# Side-chain chemistry at a nanobody interface with an actinomycete protein

A surface that mixes exposed hydrophobic side chains with charged ones poses a double problem: a binder must cover the former while leaving the latter solvated or paired. The site considered here, on a pyridoxamine 5'-phosphate oxidase N-terminal domain-containing protein from Actinomycetes, set helical leucines, methionine and arginines beside strands and loops bearing aromatic rings.

Target sequence: MAGLEQLGSEKYALLTTFRRDGRAVATPLWVVPDGSGLGFWTVADSGKVKRIRNSGRVTVAPCDMRGKPTGEPVEATARIGDQADFQRVAGTLKKKYGLMGRLTVLGSRLRRGADGTVVVLVS

Starting nanobody (VHH): AVQLQASGGGFVQPGGSLRLSCAASGFTPSIDAMGWFRQAPGKEREFVSAILLFSGSTYYADSVKGRFTISRDNSKNTVYLQMNSLRAEDTATYYCAAMDFLSEEQSFPYYYWGQGTQVTVSS

Backbone model:
Amino acid sequence: MAGLEQLGSEKYALLTTFRRDGRAVATPLWVVPDGSGLGFWTVADSGKVKRIRNSGRVTVAPCDMRGKPTGEPVEATARIGDQADFQRVAGTLKKKYGLMGRLTVLGSRLRRGADGTVVVLVS
Amino acid sequence: AVQLQASGGGFVQPGGSLRLSCAASGFTPSIDAMGWFRQAPGKEREFVSAILLFSGSTYYADSVKGRFTISRDNSKNTVYLQMNSLRAEDTATYYCAAMDFLSEEQSFPYYYWGQGTQVTVSS
């Protein structure tokens, strides 16, 4: 099943996380390659991060900017990255998305502080 | 609902100047930045300039650096784009945007768009 690594070249990916009762919650995100897996950057104090800390089970699918899937989901495992992972993934994101990536990461860190965002690694 | 009204476009000779205005109303969600994008016929919409609302930091596309200046009024509800040394390639419809850089629902900017204003630079 082709898939997880190839999703890193998509402009957007739909990351689906699961509540304790098993209900799915899908979020469209910028996505970057990270080795053979994927990196995502998101709000630290968010439901998706809380759900990943409870269970690393996720699916990832390509999507448009509104989150409409454009391909089949891939089953994967997610974890919250540490500070080194953050620097690596945020760096890749700024390179991939150019000036808007740099503006968005900088602006979000100024608004939310250095600890207000985290990265999610998917493999 | 955010409403954005752009104005100040017009016809100008190369080397001339124009000043665009964008007035915002109905701000309900927190907005991180306001800025300008432009779209020439047959081309994709491209970033021109942005200002971060809580810090005042400004950003410019390389093609406009040194010629265009973004600013805001004291109320932070209106942004301006001073366009000097205009060239034929600056001809486009200019769109004002309000940007929410990061939310729980996505990791990329959500844009609230205004109506465009036409800028035509012709000899």
């Amino acid at each position: 099943m082709a898939g997880l690594e190839q999703l890193g070249s998509e402009k957007y990916a739909l990351l689906t996380t699961f509540r304790r009762d098993g209900r799915a919650v899908a979020t469209p995100l910028w996505v970057v390659p990270d080795g053979s897996g994927l990196g995502f950057w998101t709000v630290a104090d968010s439901g998706k991060v809380k759900r990943i800390r409870n269970s690393g089970r996720v699916t990832v699918a390509p999507c448009d900017m509104r989150g409409k899937p454009t391909g089949e989901p891939v089953e994967a495992t997610a974890r919250i990255g540490d500070q080194a992972d953050f620097q690596r993934v945020a760096g890749t994101l700024k390179k991939k998305y150019g000036l808007m990536g740099r503006l968005t990461v900088l602006g979000s860190r100024l608004r939310r502080g250095a600890d207000g965002t985290v990265v999610v690694l998917v493999s | 609902a955010v409403q954005l009204q752009a104005s100040g476009g017009g016809f100008v000779q190369p080397g001339g100047s124009l000043r665009l205005s964008c007035a915002a109303s109905g701000f309900t969600p927190s907005i991180d930045a306001m800025g300008w994008f432009r779209q020439a016929p047959g081309k994709e919409r491209e970033f021109v300039s942005a200002i971060l609302l809580f810090s005042g930091s400004t950003y410019y596309a390389d093609s406009v650096k040194g010629r265009f200046t973004i600013s805001r009024d004291n109320s932070k509800n209106t942004v301006y784009l001073q366009m000097n040394s205009l060239r034929a390639e600056d001809t486009a419809t200019y769109y004002c945007a309000a940007m929410d850089f990061l939310s729980e629902e996505q990791s990329f900017p959500y844009y609230y768009w205004g109506q465009g204003t036409q800028v035509t630079v012709s000899s």

All structures and outcomes below were predicted, with no affinity measurements behind them. Numbering is sequential along each chain and follows no antibody scheme.

In the starting model, binder F47, F54, Y59 and F101 lay against the target's helical stretch from L99 to R112, where binder D32 formed a salt bridge with target R111. The binder's CDR3 also reached the neighbouring strands and loops through L102, S107 and F108. Each design was made from, and compared with, the best one so far, called the reference.

## 1. F54L

F54L, in CDR2, raised predicted affinity and was carried forward. Leucine rested against target L110 and R111, just as phenylalanine had. An aromatic ring therefore seemed unnecessary here, although the unchanged contacts did not explain the gain.

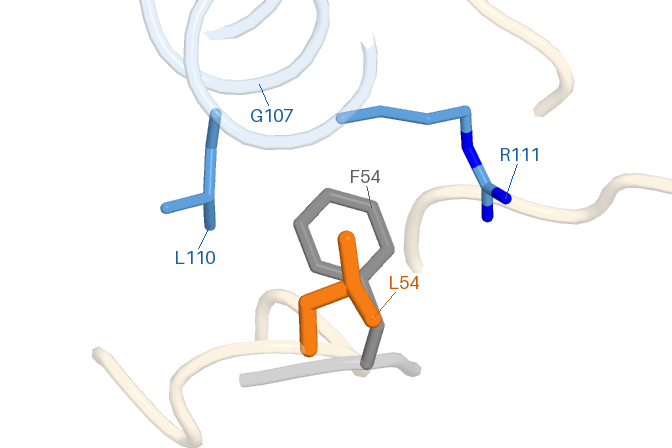
F54L is shown with the old side chain in gray, the new one in orange, and target G107, L110 and R111 in blue. Here and below, any dashes link polar atoms that lie close in one sampled model; the description keeps to bonds found in a majority of the models.

## 2. Q106R

With Q106R in CDR3, the design scored far above the reference and replaced it. Glutamine and arginine both only grazed target T27, P28 and L29, and binder L54 lost its contact with target R111. The substitution added length and positive charge, but no new contact accounted for so large an effect.

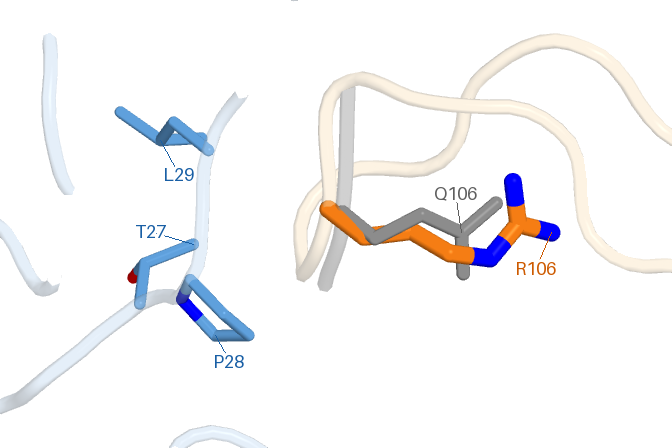
Q106R is shown beside target T27, P28 and L29.

## 3. S107G

The CDR3 substitution S107G was predicted to be neutral and was not kept. Serine had packed against target L29 and W41 and hydrogen-bonded to the backbone of target W30 and W41. Glycine instead made backbone-to-backbone hydrogen bonds with target P28 and W30, which may have compensated for the missing side chain.

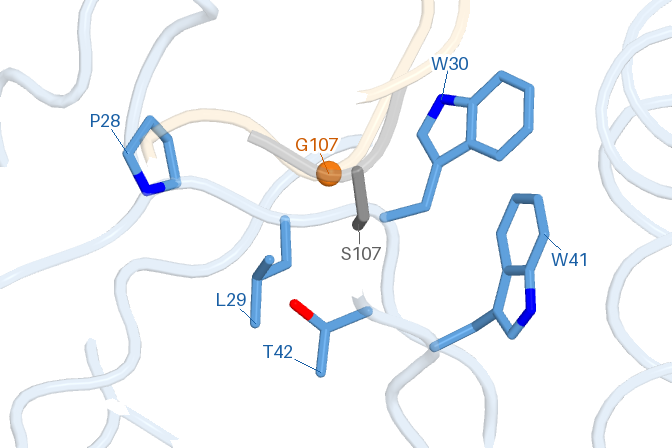
S107G is shown with target P28, L29, W30, W41 and T42.

## 4. S107M

S107M gave a much lower predicted affinity. Methionine contacted target W41 and T42 but lacked serine's hydrogen bonds. Nearby, binder L102 left target W41 and V43, and binder E104 lost its packing against target S46. Since glycine had been tolerated, the likely problem was bulk that displaced the rest of the loop.

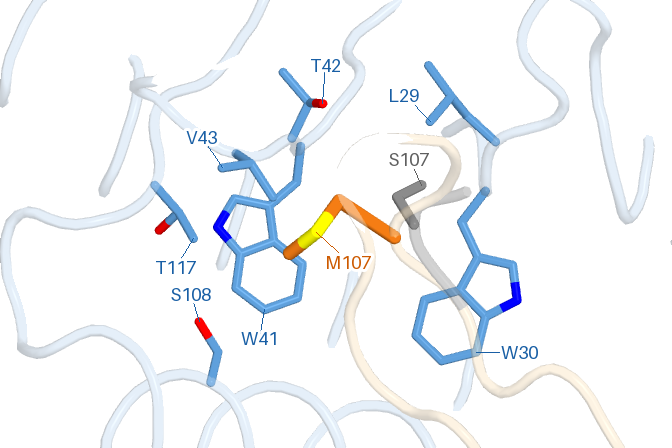
S107M is shown among target residues including L29, W30, W41 and T42.

## 5. F101S and R106I

Combining F101S and R106I in CDR3 produced a design that scored far below the reference. Binder F101 had covered target L103, T104 and G107, while binder R106 had skimmed target T27 to L29. The variant could not be placed reliably on the target, and this design alone could not apportion the loss.

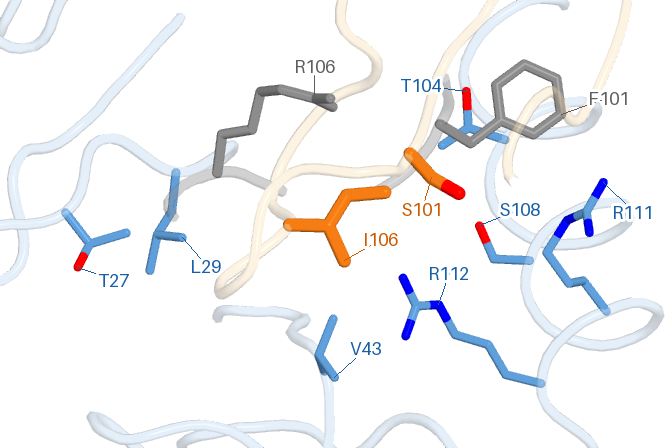
F101S and R106I are laid onto the earlier design's pose, with target residues including T27, L29, T104 and R111.

## 6. S107P

S107P was predicted to be strongly deleterious. Proline only brushed target T27, P28 and L29, giving up serine's packing and hydrogen bonds. Binder F47 also lost target M100, and binder L54 shifted from target L110 to R111. Proline restricts the backbone and has no amide hydrogen, so it may have prevented a loop shape open to serine and glycine.

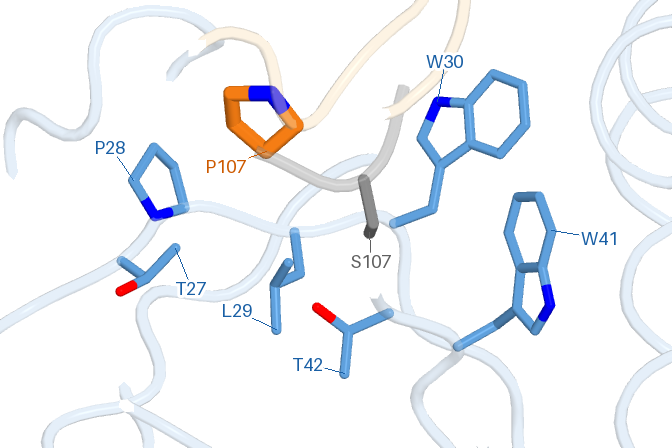
S107P is shown near target T27 to W30, W41 and T42.

## 7. F101S

On its own, F101S underperformed the reference in silico by a wide margin. Serine abandoned the patch formed by target L103, T104 and G107 and made only glancing contact with target R111 and R112. Binder F47 and P109 both lost target M100, although binder F37 picked it up. A small polar group was probably a poor cover for this face of the helix.

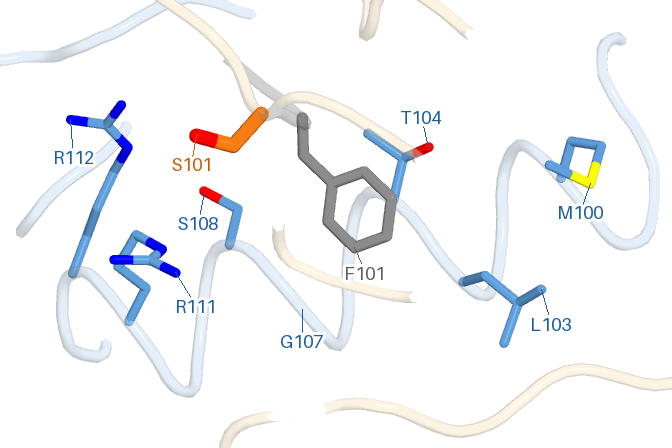
F101S is shown against target residues including L103, T104, G107, R111 and R112.

## 8. P109W

The design with P109W in CDR3 was expected to be a far weaker binder. Proline had nestled against target W30, M100 and T104. No dependable pose emerged with tryptophan, so crowding by the large ring and loss of loop rigidity both remained conjectures.

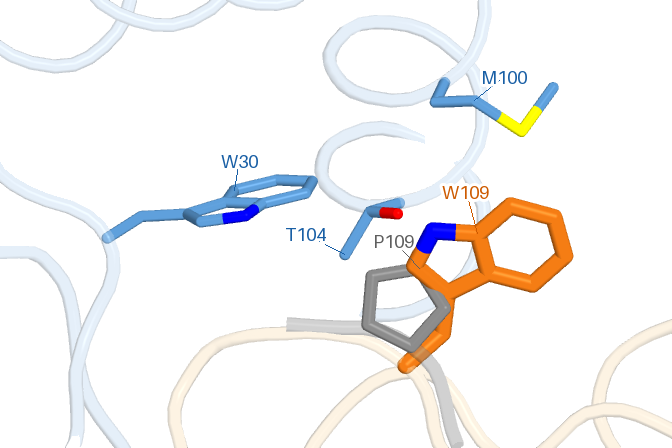
P109W is shown with target W30, M100 and T104.

## 9. E104W and S107M

Predicted affinity fell steeply when E104W and S107M were introduced together in CDR3. In the reference, binder E104 had touched target S46 and made a backbone hydrogen bond to target K48, while binder S107 lay against target L29 and W41. The variant's binding geometry was uncertain. Because S107M alone had already scored far lower, the result said little about tryptophan at 104.

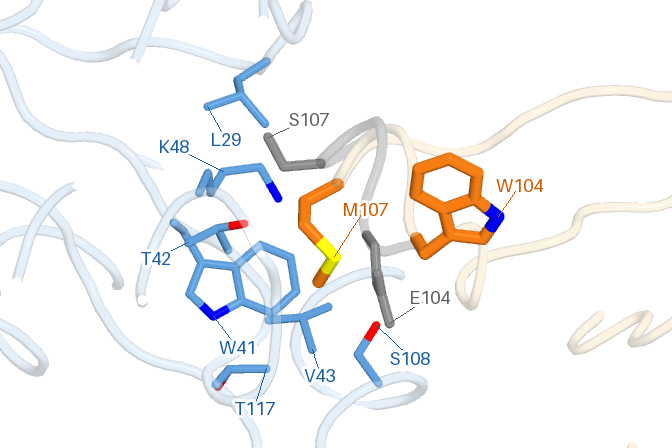
E104W and S107M are shown with target residues including L29, W41, V43 and K48.

## 10. R106V

R106V scored far below the reference. Valine packed against target P28, which arginine had scarcely reached. Elsewhere, however, binder P29 and I31 lost their backbone hydrogen bonds to target R111, binder L102 gained one, and binder L52 lost target G107. Closer local packing apparently came at the expense of CDR1 and CDR2 contacts.

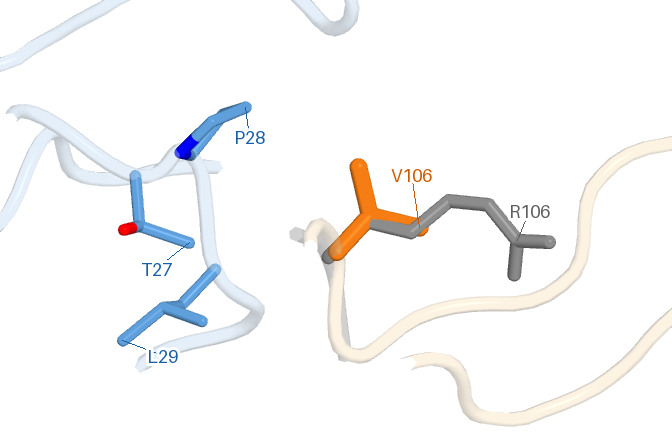
R106V is shown next to target T27, P28 and L29.

## 11. L102F

For L102F, in CDR3, predicted affinity was much lower. Leucine had fitted against target W41, V43 and S108, with a backbone hydrogen bond to target R112. Phenylalanine extended the packing to target T42, R112 and T117 but lost that bond, while binder L52 and S107 lost target G107 and L29, respectively. The ring touched more of the target, yet was probably too large to let the loop seat as before.

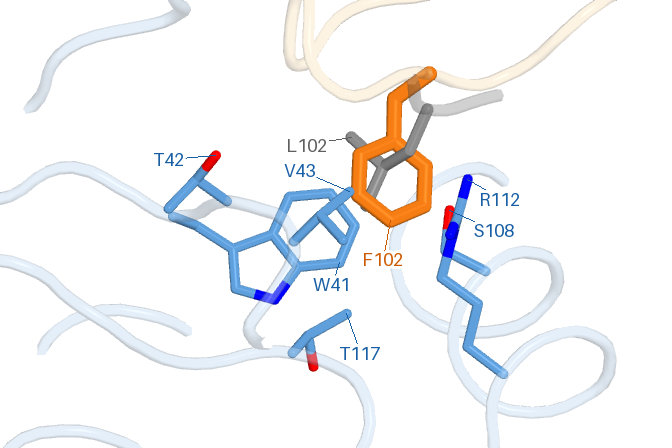
L102F is shown amid target W41, T42, V43, S108, R112 and T117.

## 12. F101Q

F101Q greatly underperformed in silico. Glutamine lay against target R111 instead of L103, T104 and G107. Some contacts formed elsewhere, but binder F47 lost target M100 and L103, and binder L52 lost target G107. Polar residues of different sizes had now both left this patch, suggesting that it called for hydrophobic character.

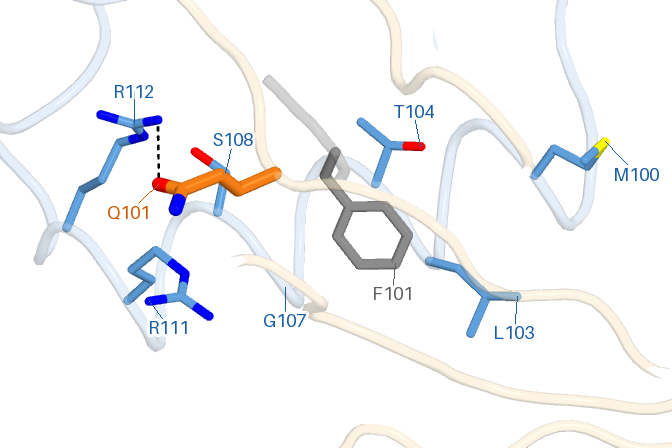
F101Q is shown alongside target residues including M100, L103, T104, G107 and R111.

## 13. R106L

R106L was predicted to be highly deleterious. Like valine, leucine settled on target P28, while binder P29 and I31 lost their hydrogen bonds to target R111 and binder L52 left target G107. A new salt bridge from binder D100 to target R111 did not make up the difference. The repeated pattern suggested that aliphatic residues at 106 drew the binder into a less favorable position.

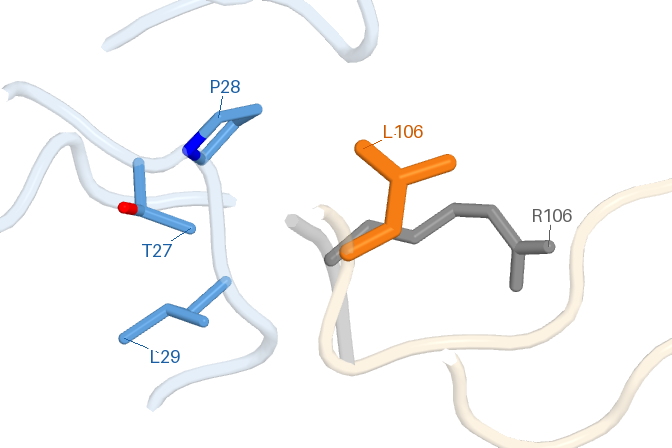
R106L is shown with target T27, P28 and L29.

## 14. D32G and L54H

D32G in CDR1, together with L54H in CDR2, was expected to give a much weaker binder. Glycine removed the carboxylate that had paired with target R111, and histidine put a polar ring where leucine had met target L110. Either could have been costly, but the complex was not modelled with confidence and neither substitution was tested alone.

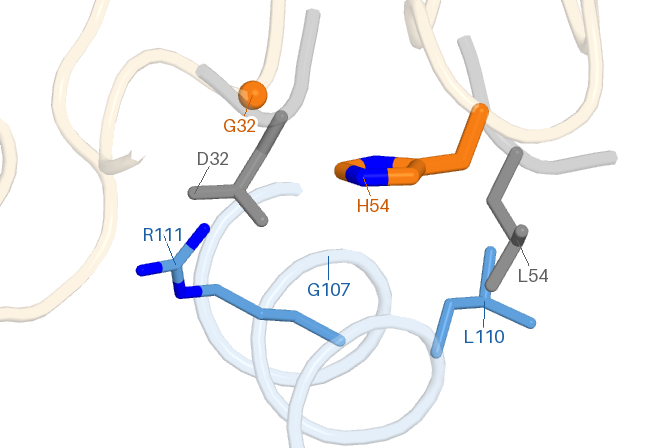
D32G and L54H are shown near target G107, L110 and R111.

## 15. E104H

E104H scored about level with the reference, which was retained. Histidine preserved the contact with target S46 and the backbone hydrogen bond to target K48. It added a hydrogen bond to the backbone of target D45, and binder L54 regained target R111, without evident benefit. The negative charge at 104 thus appeared dispensable.

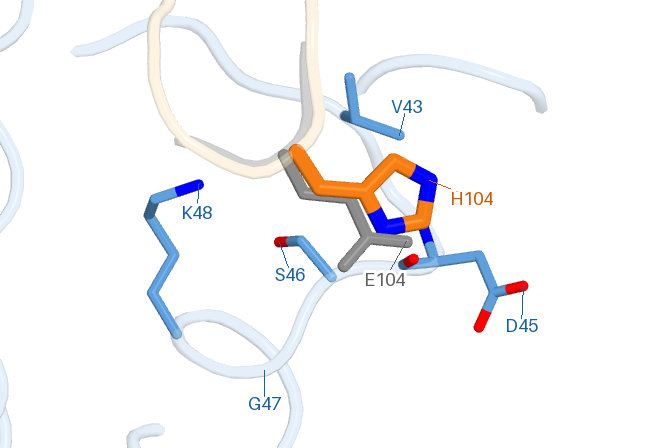
E104H is shown beside target V43 and D45 to K48.

## 16. Y59W and F101L

Y59W in CDR2, paired with F101L in CDR3, outperformed the reference in silico, and both were kept. In the reference, tyrosine had contacted only target L103, whereas tryptophan spread across target L99, R102, L103 and L106. Binder L101 held the same patch as phenylalanine, target L103, T104 and G107, while binder S107 lost its hydrogen bond to the backbone of target W41. Broader coverage of the helix was a plausible source of the gain, but neither substitution could be credited separately.

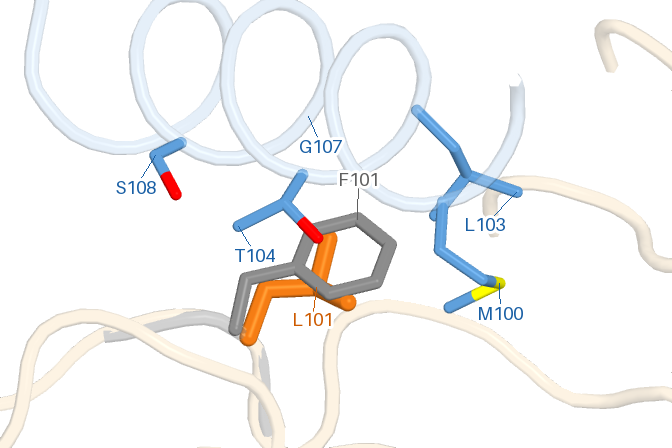
F101L is shown against target M100, L103, T104, G107 and S108.

## What this target wants from a binder

The best design overall carried F54L, Y59W, F101L and Q106R. It scored far above the start, and its interface was predicted with confidence.

Final sequence: AVQLQASGGGFVQPGGSLRLSCAASGFTPSIDAMGWFRQAPGKEREFVSAILLLSGSTWYADSVKGRFTISRDNSKNTVYLQMNSLRAEDTATYYCAAMDLLSEERSFPYYYWGQGTQVTVSS

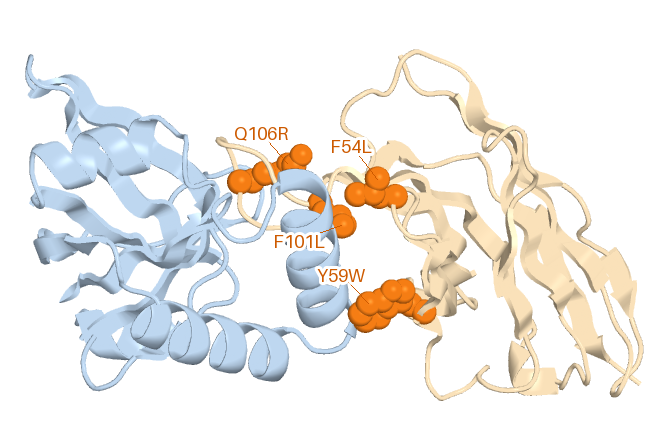
The whole final complex is shown with the target in pale blue, the binder in pale orange, and the side chains that differ from the start as orange spheres.

The predictions favored a hydrophobic cover over the target helix, supplied by binder F47, L52, L54, W59 and L101. At 101, phenylalanine and leucine both held the patch, whereas serine and glutamine did not. Target R111 was met by a salt bridge from binder D32 and backbone hydrogen bonds from binder P29 and I31.

In the binder's CDR3, they favored leucine over phenylalanine at 102, a small flexible residue at 107, and proline over tryptophan at 109. Arginine was strongly preferred at 106 despite its sparse contacts, while 104 accepted glutamate or histidine. Binder F108 lay against target Y12, P28, L29, W30 and M65, but was never varied.

The choices to avoid, by these predictions, were polar residues at binder position 101, aliphatic ones at 106, proline at 107, and extra bulk at 102, 107 or 109. Added packing at one position was a poor trade when it came with lost contacts across the rest of the interface.